# Reshaping a minibinder for a XerD-like recombinase

Our target is the core-binding domain of the XerD-like tyrosine recombinase from Streptococcus suis.

Target sequence: MKQAIESFIQSKKVSVNSQKSYTYDLQQFVTVTKGEISQQSLLVYQQSLLDLKPAAQKRKMSAVNQFLYFLY

Starting binder: MTKKEFLAIAENDLDTAGFVVQFIGAMIKLYEDEADDDKELSKLIKKYKKLEKKFEKEPKTTFKEAMKVGKKIDKLIN

In silico complex, binder last:
Amino acid sequence: MKQAIESFIQSKKVSVNSQKSYTYDLQQFVTVTKGEISQQSLLVYQQSLLDLKPAAQKRKMSAVNQFLYFLY
Amino acid sequence: MTKKEFLAIAENDLDTAGFVVQFIGAMIKLYEDEADDDKELSKLIKKYKKLEKKFEKEPKTTFKEAMKVGKKIDKLIN
């Protein structure tokens, strides 16, 4: 998963600060999901976001969804 | 997880594929209030909700279309 995330970030053609934000959000996704996409791992990830401010939830969910579109 | 492994989920693990569609749908729902003033975004969100309901009947076709519509929504949001 980490190599796929690196490829995704290089494909984005965004600023260094945006690349850092994507990297941070997707590394947290890998940590919480243990690098696996399953019904349980995605549920655990969604629950880990519930205490965050709405803007942070939106940013992290958007980063993960863009990564999923890249994988497909 | 690799691209190959993710594509295998989409084709062979329909329970996980269905939850991926719902997971994307949960993100899209966070933007519904912003859609009230955006006719294109509202149309795409409505289309995505229909795809979520259609998944059980036509899983492979619906998954592919959900990924396309979700990507379009994401471009309008970001």

Every structure and every change in binding here is a computational prediction, not a measurement.

## Along helices 2 and 4

Trial 1 makes the replacements Phe19Val/Leu30Arg/Glu34Leu/Met67Ala in the starting binder, our first incumbent, and they are predicted to be severely damaging. On helix 2, Phe19 originally rests against target Gln39, Leu42 and Leu43, Leu30 meets target Gln57 and Lys58, and Glu34 forms a salt bridge with that lysine. On helix 4, Met67 covers target Leu68, Tyr69 and Tyr72. The variant cannot be placed reliably on the target. Lost hydrophobic bulk may contribute, but we cannot blame any one replacement.

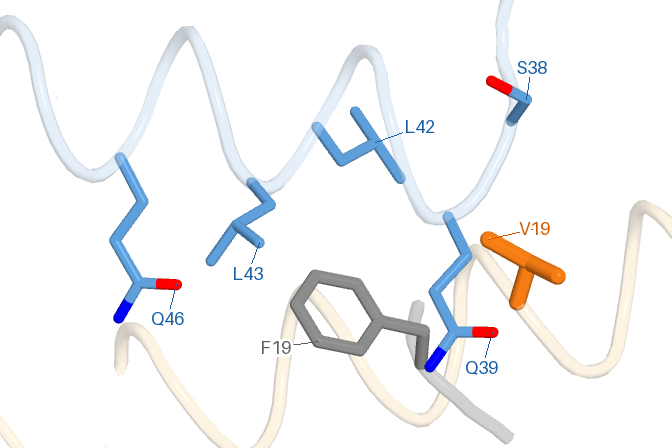
Phe19Val near target Gln39, Leu42 and Leu43, with the old side chain gray, the new one orange and target residues blue. These views use one predicted model apiece and draw its polar contacts as dashes; the text counts only contacts that most of the models share.

Trial 2, Ala26His on helix 2, is predicted to be tolerated, with no real change. Alanine only grazes target Gln46 and Met61, and the larger histidine does no more. A tie leaves the incumbent in place.

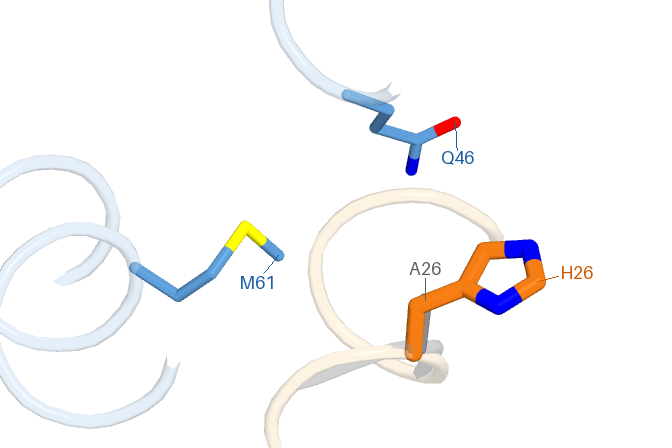
Ala26His beside target Gln46 and Met61.

In trial 3 we have Gly70Asp on helix 4, and the prediction is that it is highly damaging. The glycine's backbone hydrogen-bonds to target Tyr69, whereas aspartate yields no dependable complex. Such a close approach probably leaves little room for a side chain, especially a charged one.

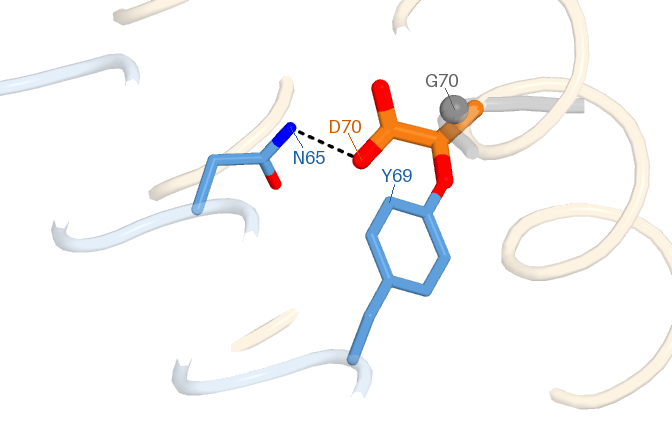
Gly70Asp beside target Asn65 and Tyr69.

Trial 4 pairs Val20Ala/Ile24Val on helix 2, which is predicted to be very damaging. Val20 brushes target Ile37, Leu42 and Leu68, while Ile24 lies against target Asn65 and Tyr69. With both shortened, the binder's position becomes uncertain, perhaps because one or both fill space that needs filling.

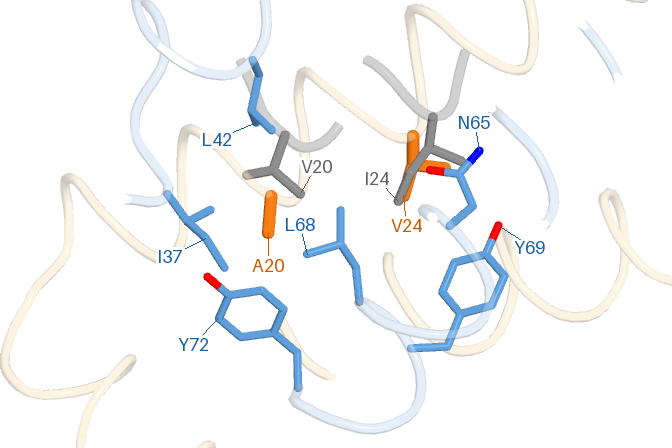
Val20Ala/Ile24Val among target Leu42, Asn65, Leu68 and Tyr69.

## Helix 2, from target Gln39 to Ser62

Phe19His, in trial 5, is predicted to be tolerated, level with the incumbent. Histidine gives up the phenylalanine's contacts with target Leu42 and Leu43, but stays against target Gln39 and hydrogen-bonds to it. Binder Phe6 and Thr16 also lose some packing. The new polar contact may offset these losses, but the replacement is not kept.

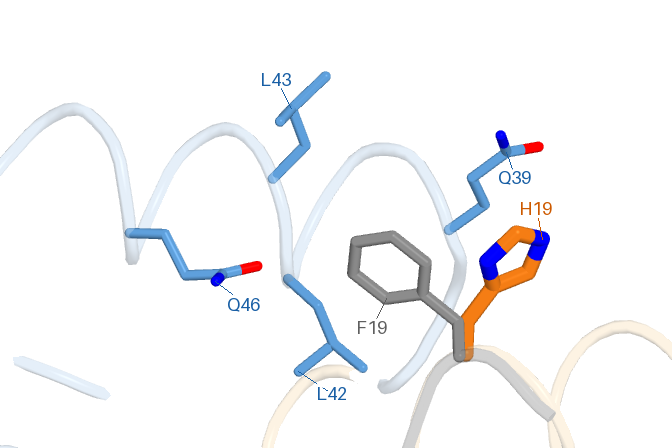
Phe19His with target Gln39, Leu42 and Leu43.

Trial 6 brings Ala26Ser/Met27Trp, a pair predicted to be advantageous. Where alanine hardly reached, the serine hydroxyl hydrogen-bonds to target Gln46. Methionine lay against target Met61 and Asn65; tryptophan spreads across target Lys58, Met61 and Ser62 and hydrogen-bonds to that lysine's backbone. A broad ring carrying a hydrogen-bond donor plausibly suits this partly polar surface, though we cannot divide the credit. Despite some lost packing at binder Leu30 and Asp74, this becomes the incumbent.

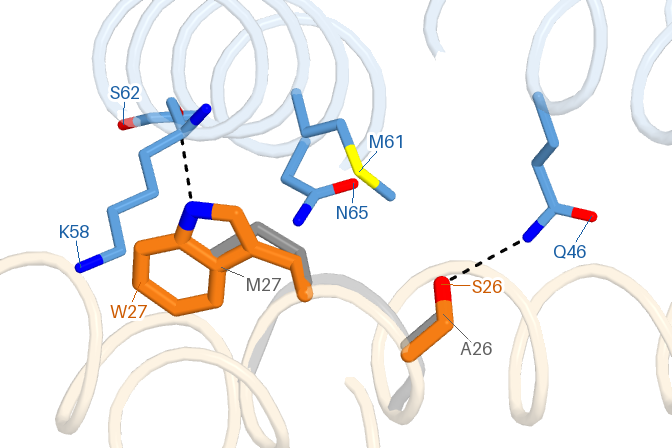
Ala26Ser/Met27Trp with target Gln46, Lys58, Met61 and Ser62.

On that background, trial 7 makes Phe19Gln, which is predicted to be advantageous. Glutamine keeps the ring's contacts with target Gln39, Leu42 and Leu43. Around it, binder Thr16 gains a hydrogen bond to the backbone of target Gln39, binder Asp74 regains target Tyr69, and binder Phe23 trades target Leu42 and Leu68 for Asn65. A flexible side chain may let the helix settle more comfortably. Gln19 joins Ser26 and Trp27 in the incumbent.

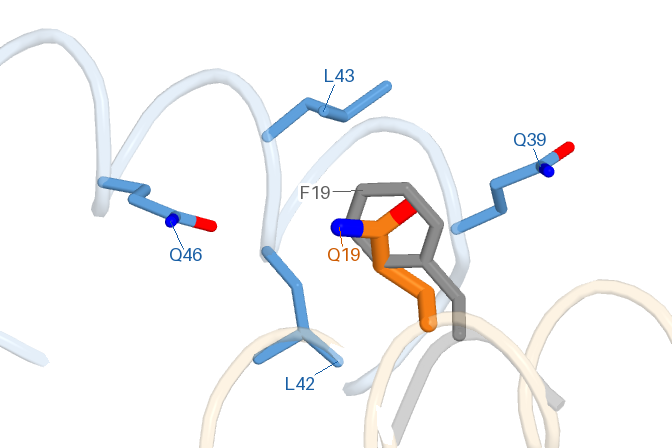
Phe19Gln with target Gln39, Leu42 and Leu43.

For trial 8, Leu30Phe/Glu34Arg, the predicted verdict is tolerated, without gain. Leucine touches target Lys58, and phenylalanine adds target Gln57. Arginine loses the glutamate's salt bridge to target Lys58 and finds no lasting partner, while nearby hydrogen bonds rearrange. The bridge therefore looks dispensable, at least in this pairing. The incumbent stays.

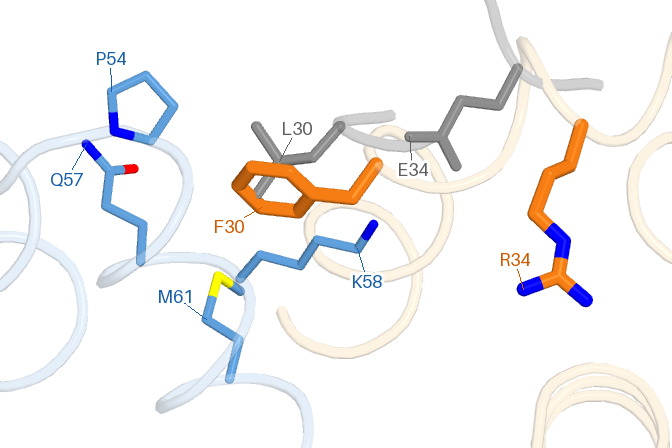
Leu30Phe/Glu34Arg near target Gln57 and Lys58.

## Helix 1 and the edges of the interface

Trial 9 combines Met1Phe/Lys3Phe/Met67Ile/Lys71Val and is predicted to be severely damaging. In the incumbent, the terminal Met1 touches target Ile37, and Lys3 on helix 1 touches target Phe70 and Leu71. On helix 4, Met67 and Lys71 both meet target Tyr69. Long, flexible side chains all become rigid or branched, which may spoil the fit, but there is no trustworthy complex to inspect.

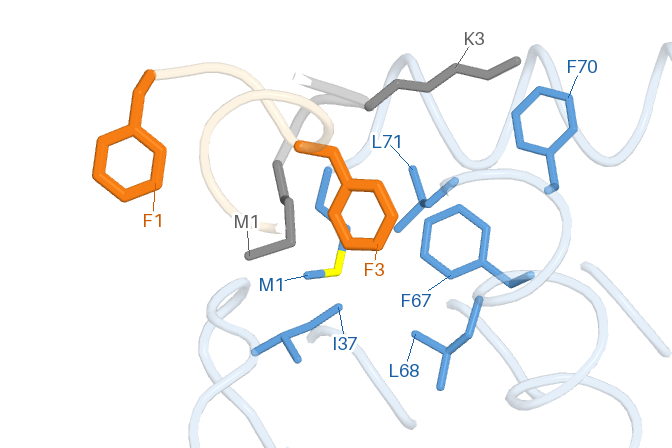
Met1Phe/Lys3Phe, overlaid on the earlier design's pose, near target Ile37, Phe70 and Leu71.

Asp15Glu, early in helix 2, is trial 10, and it is predicted to be tolerated, essentially neutral. Aspartate leans on target Gln39, while the longer glutamate keeps the charge and only skims it. That contact seems to matter little, and we keep the incumbent.

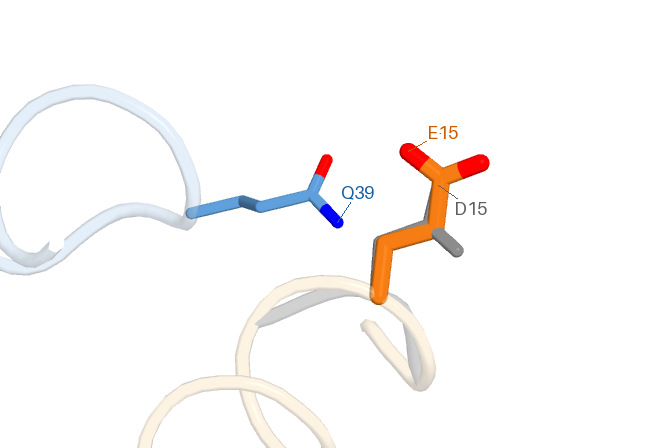
Asp15Glu beside target Gln39.

Trial 11 is Phe6Tyr on helix 1, predicted to be highly damaging. Phenylalanine nestles among target Ile37, Leu68, Leu71 and Tyr72, and tyrosine retains only Ile37 and Leu71 of these. Binder Trp27 also loses its hydrogen bond to the target backbone. Notice that we have added just a hydroxyl: this hydrophobic pocket probably cannot house it without displacing the ring.

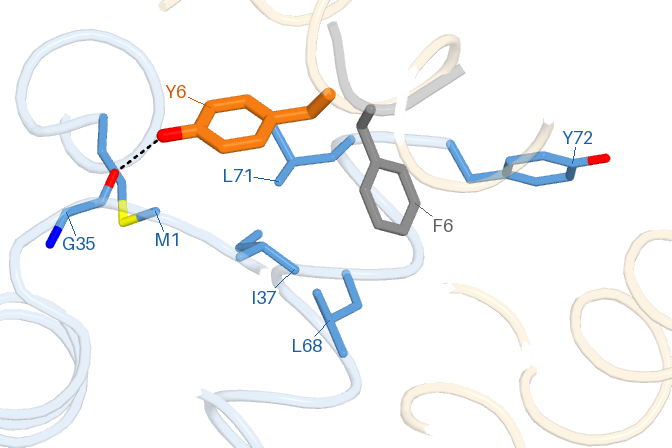
Phe6Tyr among target Ile37, Leu68, Leu71 and Tyr72.

With Asp33Glu, late in helix 2, trial 12 is predicted to be tolerated and makes no appreciable difference. Neither acid engages the target consistently, which fits that result. The incumbent is unchanged.

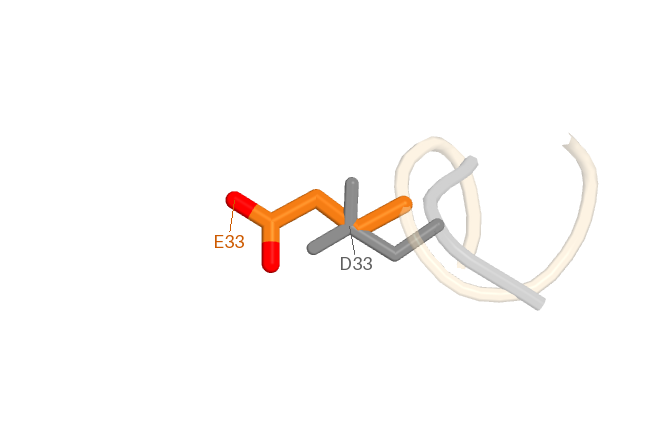
Asp33Glu, with no target residue near enough to draw.

## Across the hydrophobic face to target Tyr72

Trial 13 introduces Gln19Phe/Trp27Asp/Val69Ile/Gly70Ala, and the set is predicted to be very damaging. Position 19 keeps its partners, and position 69 on helix 4 has no stable ones either way. Asp27 exchanges the tryptophan's broad coverage for a hydrogen bond to target Asn65. Ala70 touches target Tyr69 but lacks the glycine's backbone hydrogen bond. Earlier trials make positions 19, 27 and 70 all reasonable suspects.

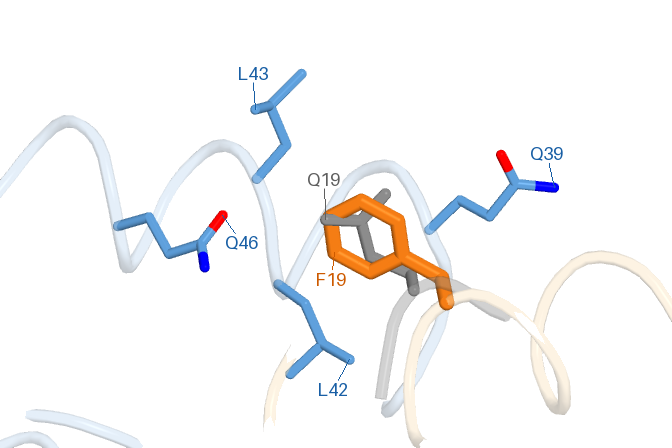
Gln19Phe with target Gln39, Leu42 and Leu43.

Phe6Leu/Phe23Ile/Phe63Met/Met67Val make up trial 14, and together they are predicted to be severely damaging. We have seen where Phe6 and Met67 sit. Phe23, on helix 2, contacts target Tyr45, Gln46, Met61, Val64 and Asn65, and Phe63, on helix 4, meets target Tyr72. No convincing bound arrangement emerges, plausibly because the smaller side chains leave the hydrophobic center underfilled.

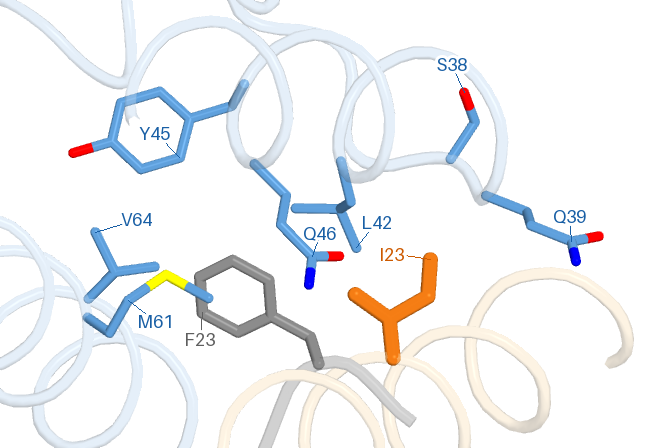
Phe23Ile near target Tyr45, Gln46, Met61 and Val64.

In trial 15, Ala10Gly on helix 1 is predicted to be damaging. Alanine lightly touches target Tyr72, and glycine loses even that. Further away, binder Gln19 and Met67 shed some packing and Trp27 loses its hydrogen bond. Glycine may loosen the helix, with effects beyond the missing methyl group.

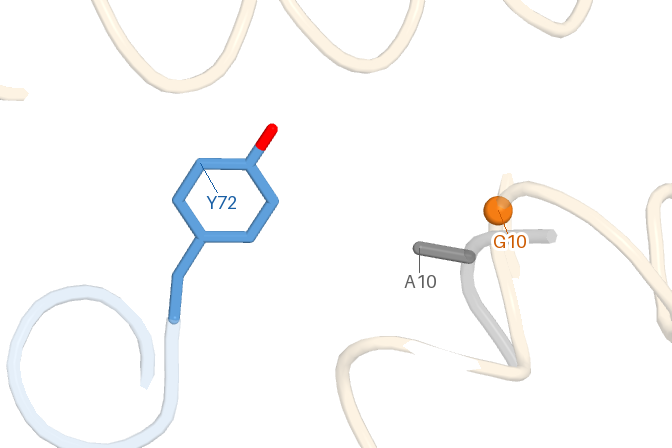
Ala10Gly beside target Tyr72.

Trial 16 tests Leu7Arg/Thr16Ala/Phe23Tyr/Ile24Thr, a combination predicted to be damaging. On helix 1, Arg7 keeps the leucine's contact with target Tyr72 and hydrogen-bonds to its backbone. Tyr23 keeps its neighbors and bonds to the backbone of target Met61. Thr24 swaps packing against target Tyr69 for hydrogen bonds to it and target Asn65. Meanwhile, Ala16 loses target Ile37 and the bond to target Gln39, and binder Ser26 and Trp27 lose their hydrogen bonds. The new bonds may not repay these losses and the cost of burying polar groups.

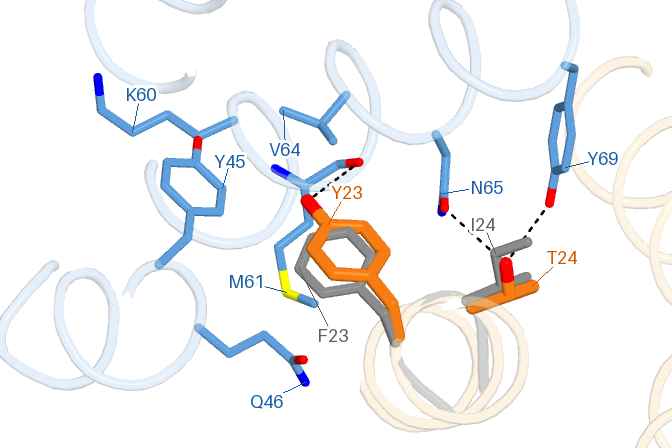
Phe23Tyr/Ile24Thr with target Met61, Asn65 and Tyr69.

Trial 17 tests Leu7Lys/Ala8Asp/Asp15Glu/Lys39Pro, and the prediction calls it advantageous. Lys7 still lies against target Tyr72, and Glu15 against target Gln39. Binder positions 8, on helix 1, and 39, on helix 3, have no persistent target partner before or after. Binder Ala10 now settles onto target Tyr72, while binder Asp74 leaves target Tyr69. These small shifts do not clearly explain the gain, and Asp15Glu alone was neutral. All four replacements enter the incumbent.

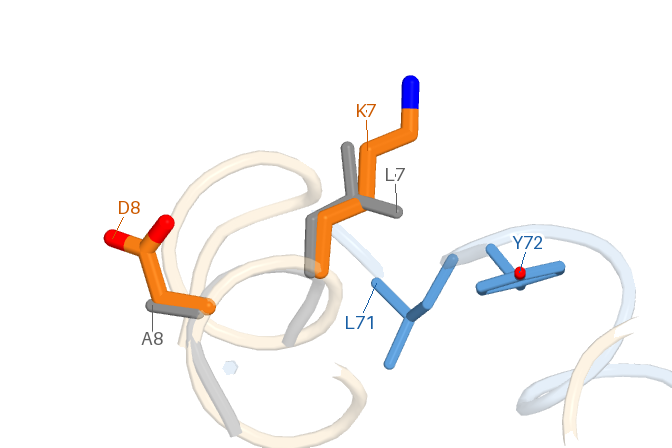
Leu7Lys/Ala8Asp near target Leu71 and Tyr72.

## The whole interface

The best design overall carries Leu7Lys/Ala8Asp/Asp15Glu/Phe19Gln/Ala26Ser/Met27Trp/Lys39Pro. It is predicted to bind far better than the start, through a confidently modelled interface.

Final binder: MTKKEFKDIAENDLETAGQVVQFIGSWIKLYEDEADDDPELSKLIKKYKKLEKKFEKEPKTTFKEAMKVGKKIDKLIN

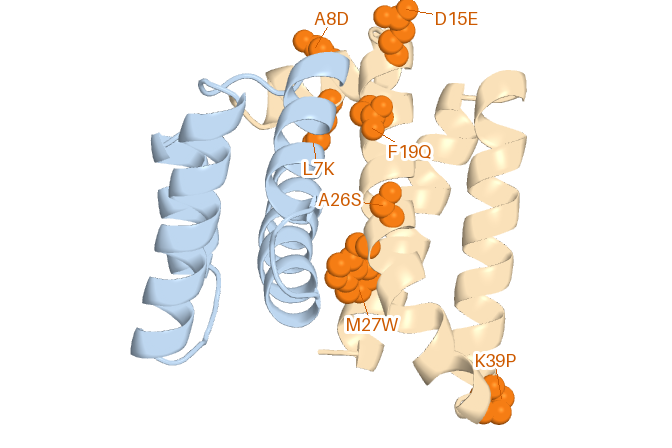
The final complex, with the target pale blue, the binder pale orange and side chains that differ from the start as orange spheres.

So what does this target want? The predictions favor a hydrophobic center, with binder Phe6 in the pocket formed by target Ile37, Leu68, Leu71 and Tyr72. They also favor keeping binder Phe23, Ile24, Phe63 and Met67, although those were changed only in groups. Glycine suits binder position 70, close against target Tyr69, and alanine suits position 10.

Around that center, they favor binder side chains that combine fit with polarity: glutamine at 19, supported by Thr16, and serine at 26 together with tryptophan at 27. Binder positions 15, 30, 33 and 34 look more forgiving. They disfavor a hydroxyl on the ring at 6, aspartate at 70, glycine at 10 and shrinking several central side chains at once, and they give us no reason to trade established packing for extra hydrogen bonds.